# Mutating a helical minibinder against a Modestobacter DNA topoisomerase

The starting design was a 71-residue minibinder that laid its first two helices and their connecting loop against a largely helical sequence from the ATP-hydrolyzing DNA topoisomerase of Modestobacter sp. Leaf380.

Target: MVFPETEDDRSSTRRRVRQSAPSTMISPMTTPAKTRRRLEQRVYFLSALAQAGDHRAAVLGIVERSADRAAAVTGLRAQFGWEDLQARAVLSQQLEAWAQDRRADVATDLADARAALADLG

Starting design: MDKEELKDRFEERLELRRDLGGILSLEFMRELFKTLFAEYSKEDVRSVYRELRRKYPDDEEVFRAIKKDVQ

Binder L16, L20, I23, L24 and F28 covered a hydrophobic patch formed by target F45, L46, L49, L85 and A89. At its rim, binder E15 paired with target R38, and binder E31 with target R69 and R88.

All structures and binding effects here were computed, and only experiments could confirm them. Each mutant was compared with its parent, the best design up to that point. Residues are the binder's unless marked as the target's.

## F to W at position 28, E to Q at position 31

Think of this pair as a large downgrade to predicted binding. F28 had nestled among target F45, L85, R88 and A89, beside the salt bridges of E31, but the mutant could not be placed reliably. Added bulk, lost charge or both may have been responsible.

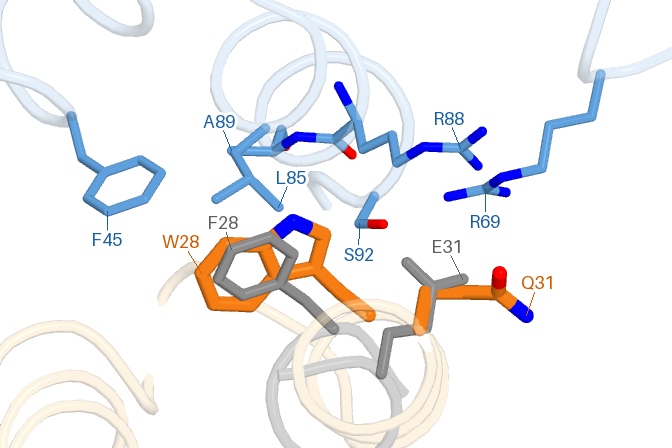
F to W at position 28 and E to Q at position 31 near target F45, R69 and R88, with old side chains gray, new ones orange and target residues blue. These views use one predicted model apiece and draw its polar contacts as dashes; only those that persist from model to model count as bonds in the text.

## F to V at position 28

Modelled binding with V at position 28 was preserved, and the parent stayed. Valine still reached target F45, R88 and A89, though not L85. As the binder shifted, E31 lost its salt bridges, while D8 paired with target K34 and E27 with target R69, perhaps compensating.

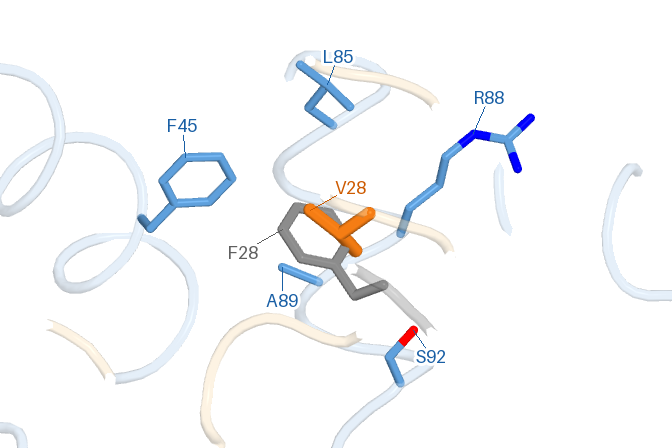
F to V at position 28, with target F45, L85, R88 and A89.

## I to L at position 23

The L23 mutant was predicted to bind more avidly, and it became the parent. This loop residue moved from target L49 to target V106, although E15 lost its salt bridge. Leucine branches farther from the backbone, which may have suited that hydrophobic surface.

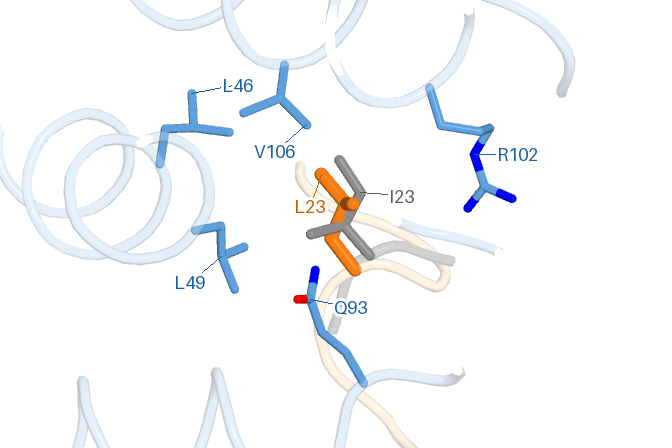
I to L at position 23, with target L46, L49 and V106.

## R to I at position 13, E to Q at position 31

This double mutant bound less strongly than the parent in the model. I13 gave up the arginine's contact with target F3, and Q31 only grazed target R69 and R88. The lost salt bridges were a plausible cost, but L20 and L24 also slipped off target F45.

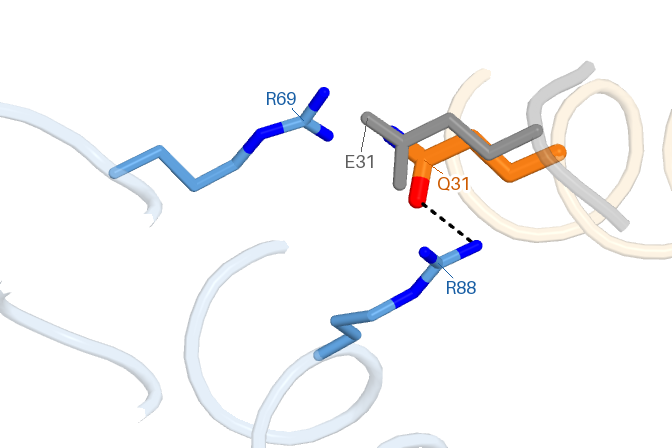
E to Q at position 31, with target R69 and R88.

## L to I at position 20

Put simply, I at position 20 loosened the predicted grip. Leucine in the first helix had touched target R42, F45 and L46, whereas isoleucine missed L46. Its branch near the backbone probably filled this space less well.

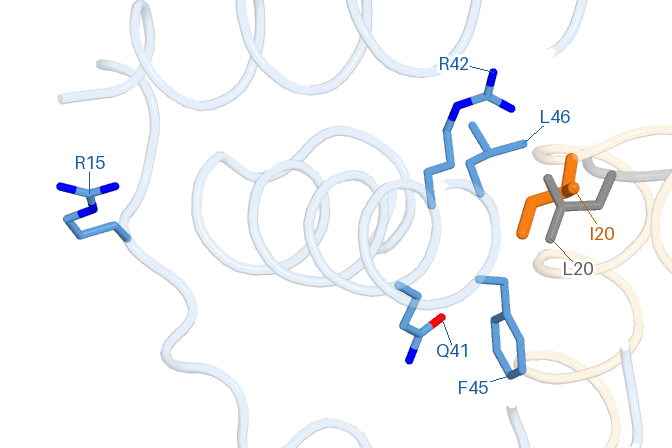
L to I at position 20, with target R42, F45 and L46.

## D to E at position 8, L to K at position 23

These mutations amounted to a major downgrade in computed binding, with no dependable pose. D8 had made no lasting contact, while L23 had rested on target V106. A charge on that greasy surface was the likelier culprit, though it was not tested alone.

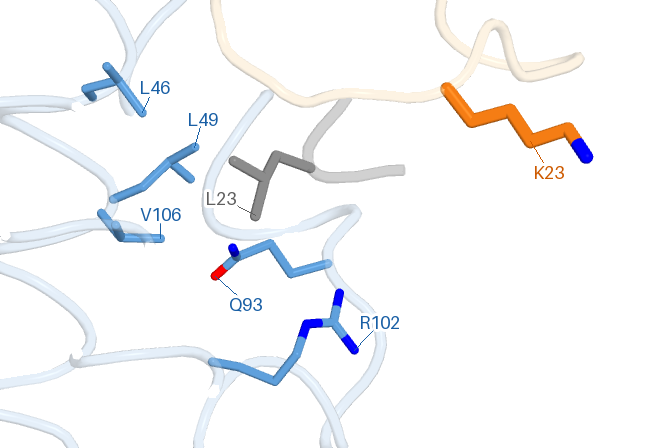
L to K at position 23 near target L49 and V106, with the mutant laid onto the parent's pose.

## L to H at position 16, L to M at position 24

Predicted binding under this pair was severely impaired, and no convincing complex emerged. Both leucines had leaned on target F45, with L16 also touching target F3 and Q41. Either the polar histidine or the more flexible methionine could have disturbed that packing.

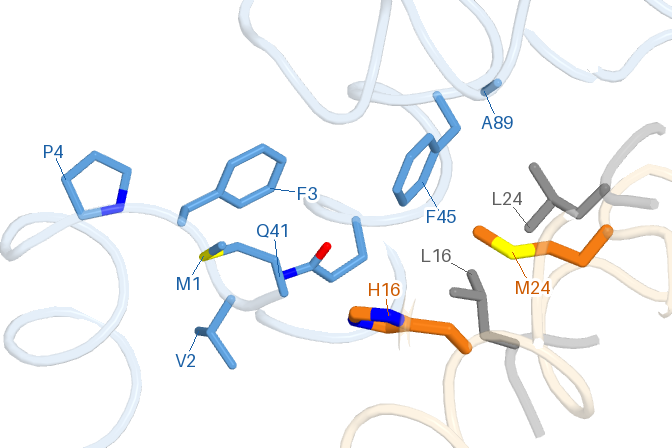
L to H at position 16 and L to M at position 24, with target F3, Q41 and F45.

## M to S at position 1, E to Q at position 15

This mutant was expected to bind more avidly, and both mutations were carried forward. Position 1 stayed clear of the target, while Q15 settled against target R38, which E15 no longer held. That contact may have helped, but neither mutation was isolated.

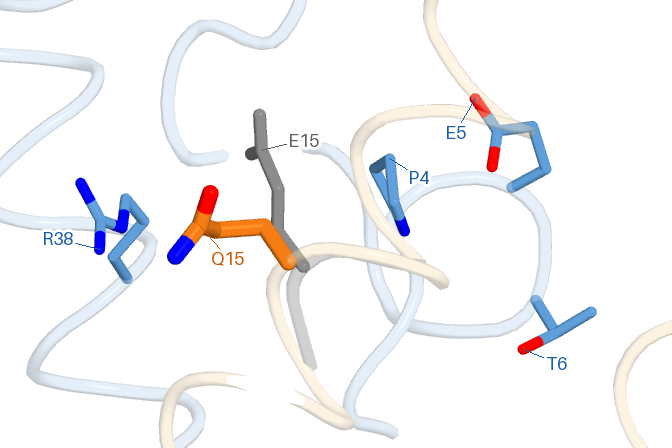
E to Q at position 15, with target R38.

## L to I at position 24, L to F at position 32

With I24 and F32, computed binding was about as strong as before, so the parent stayed. Position 24 left target F45 and only brushed target A89 and S92. Position 32, in the second helix, kept target L85 and traded target F3 for Q41 and F45. Gain and loss may have cancelled.

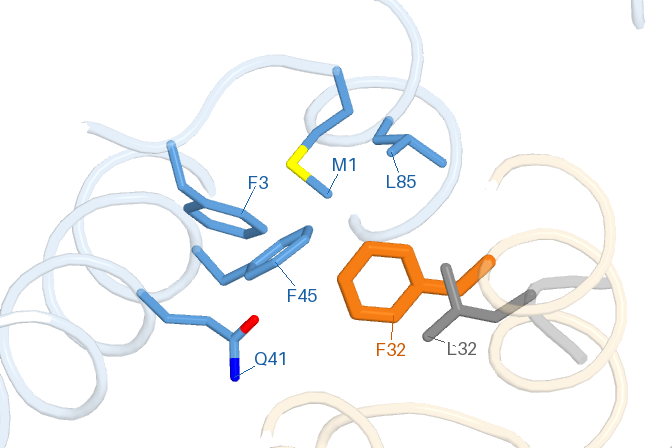
L to F at position 32, with target F3, Q41, F45 and L85.

## E to D at position 27, L to F at position 32

This pair tightened the predicted grip and gave the new parent. Neither acid at position 27 held the target. F32 again reached target F45 while keeping L85, this time with L24 intact. Aromatic packing was an attractive explanation, though D27 may have contributed indirectly.

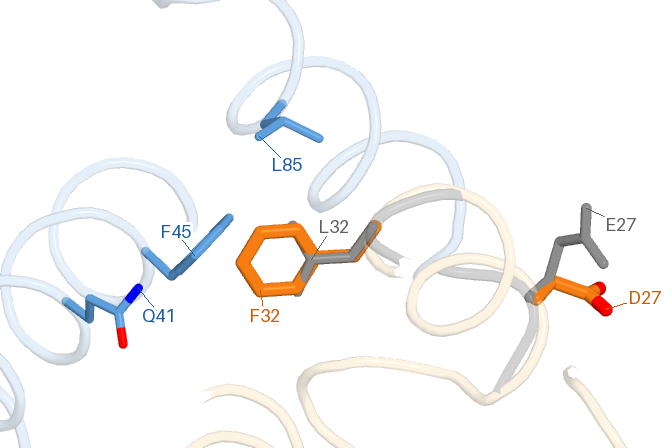
L to F at position 32 and E to D at position 27 near target Q41, F45 and L85, with the old binder laid onto the new pose.

## L to F at position 16

Think of F at position 16 as a steep downgrade in modelled binding. The ring kept target Q41 and F45 but lost R42. In the shifted pose, L23 left target V106 and L24 left target F45, suggesting that the extra bulk pried neighbouring contacts apart.

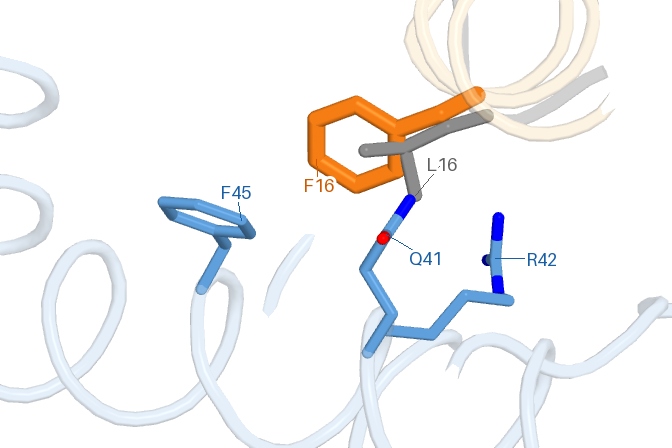
L to F at position 16, with target Q41, R42 and F45.

## E to R at position 31, F to L at position 32

Computed binding with R31 and L32 was impaired. Position 31 exchanged salt bridges to target R69 and R88 for a positive charge beside R69, and position 32 fell back from target F45 to F3. Both repulsion and poorer packing could have counted.

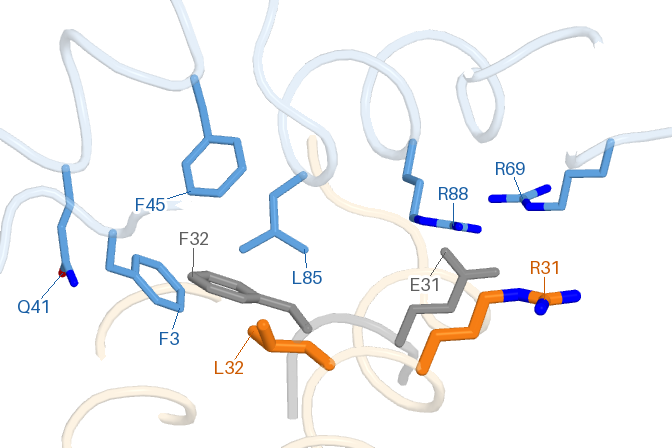
E to R at position 31 and F to L at position 32, with target F45, R69, L85 and R88.

## L to Y at position 16

The Y16 mutant was predicted to bind far less avidly and found no reliable pose. Leucine had fitted against target Q41, R42 and F45. As with phenylalanine, and possibly histidine, a rigid ring seemed ill suited to that space.

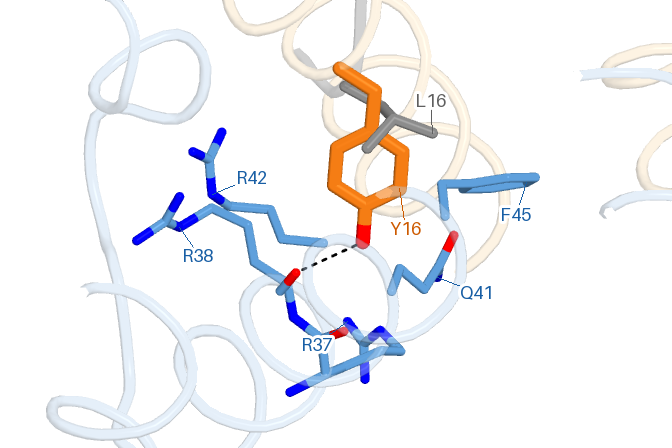
L to Y at position 16, with target Q41, R42 and F45.

## E to A at position 12

With A at position 12, modelled binding was much weaker than the parent's. E12, in the first helix, had lain along target R37 and formed a salt bridge with it, whereas alanine scarcely reached target Q41. That charge pair was probably an important anchor.

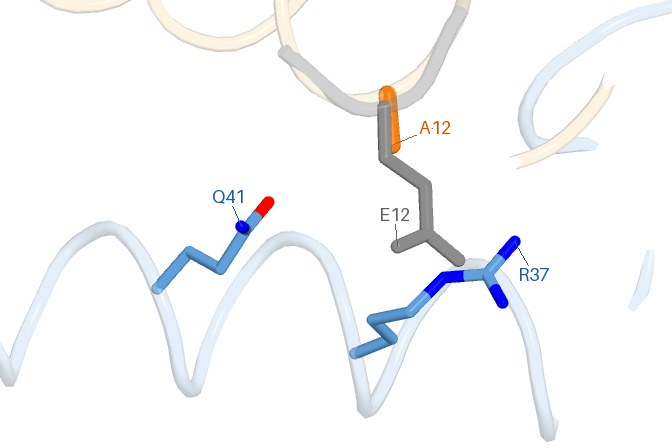
E to A at position 12, with target R37 and Q41.

## F to V at position 28, D to E at position 58

These mutations made the binder stick more tightly in the model, and both were kept. V28 retained target R88 and A89 but released F45 and L85, while loop position 58 stayed out of contact. D19 gained a salt bridge to target R42 and L23 regained target L49, although E31 lost target R69. Valine had been neutral earlier, so the benefit may have depended on intervening changes such as F32, or on E58.

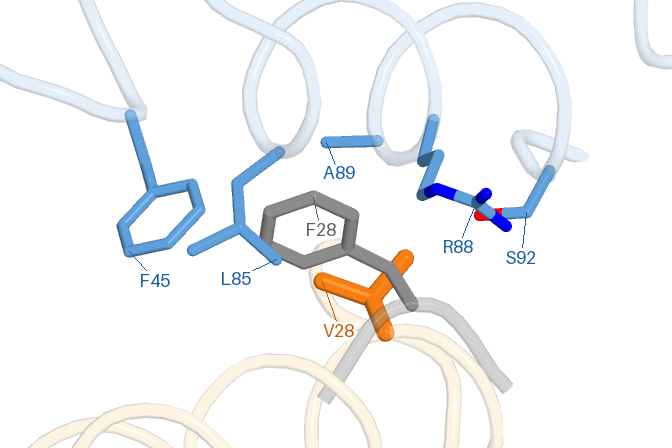
F to V at position 28, with target F45, L85, R88 and A89.

## T to Q at position 35

Q at position 35 was neutral for predicted binding and was not kept. Both side chains merely skimmed target L85, as suits a tolerant edge position. V28 picked up that same leucine without evident benefit.

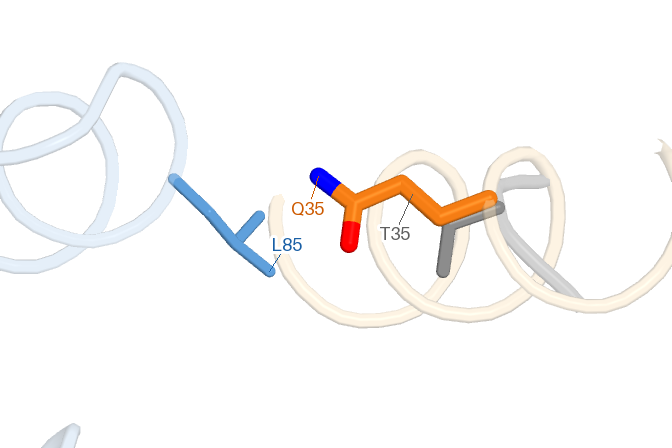
T to Q at position 35, with target L85.

## D to K at position 8, E to L at position 11

Expected binding under this pair was badly impaired. D8 had formed a salt bridge with target K34, but K8 made no lasting contact, nor did either residue at position 11. Reversing a charge opposite a lysine was the likelier cause, though removing E11 also made the helix less acidic.

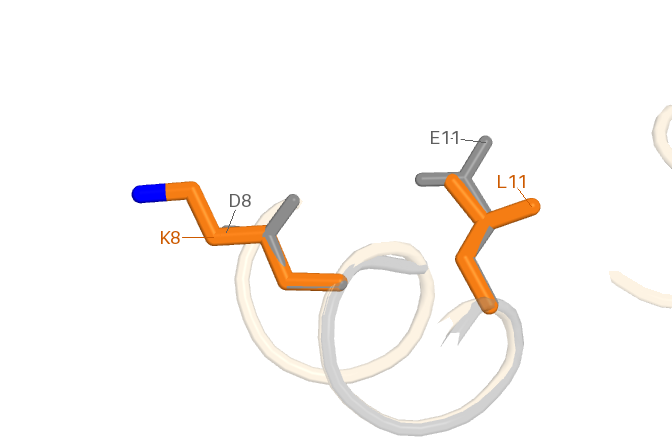
D to K at position 8 and E to L at position 11, with the old binder laid onto the new pose and no target residue near enough to draw.

## S to D at position 25, F to L at position 32

This mutant was predicted to bind far less avidly. D25 still touched target S92 but lost the serine's hydrogen bond. L32 kept target F45 and L85 but not F3 or Q41. The salt bridge from D19 and the contact between L23 and target V106 also went, and either mutation could have been responsible.

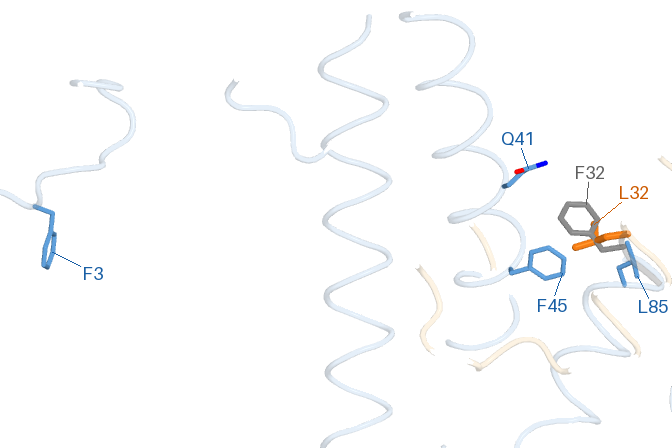
F to L at position 32, with target F3, Q41, F45 and L85.

## E to D at position 4, Y to W at position 56

With D4 and W56, computed binding roughly matched the parent's, and the parent stayed. Neither position engaged the target steadily before or after, which probably explains the indifference.

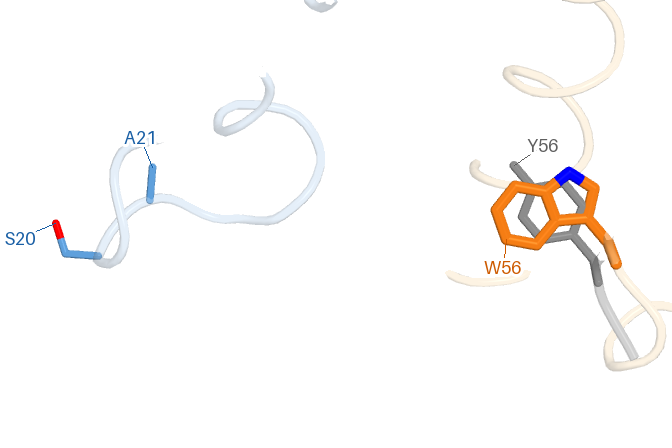
Y to W at position 56, with target S20 and A21.

## What the predictions favor

The best design carried S1, Q15, L23, D27, V28, F32 and E58. It was predicted to bind far better than the start, with a confidently modelled interface.

Final design: SDKEELKDRFEERLQLRRDLGGLLSLDVMREFFKTLFAEYSKEDVRSVYRELRRKYPEDEEVFRAIKKDVQ

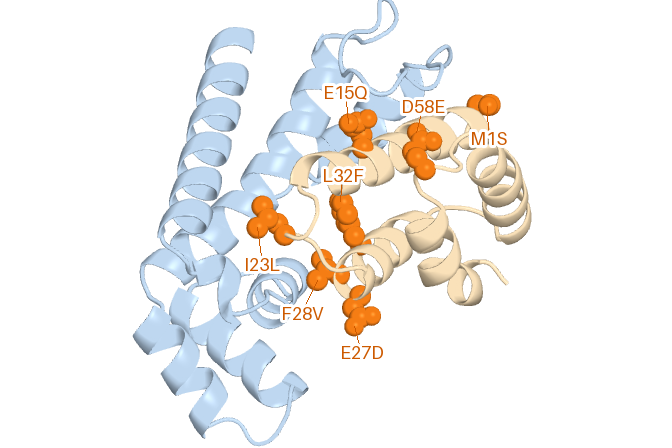
The final complex, with the target pale blue, the binder pale orange and side chains that differ from the start as orange spheres.

The predictions favor a closely fitted hydrophobic centre: leucines at positions 16 and 24 against target F45, at 20 against target L46, and at 23 against target L49 and V106. They favor phenylalanine at 32, spanning target F45 and L85, with valine sufficient at 28 against target R88 and A89.

Around that centre, they favor acids facing the target's basic rim, with D8 opposite target K34, E12 opposite target R37 and D19 opposite target R42, plus S25 hydrogen bonding to target S92. E31 looks worth keeping, although it was not among the final design's main contacts.

The clearest things to avoid are rings at 16, isoleucine at 20 and trimming E12 to alanine. Positive charge at 8, 23 or 31 and aspartate at 25 also look unfavorable, though each was tried only alongside another mutation.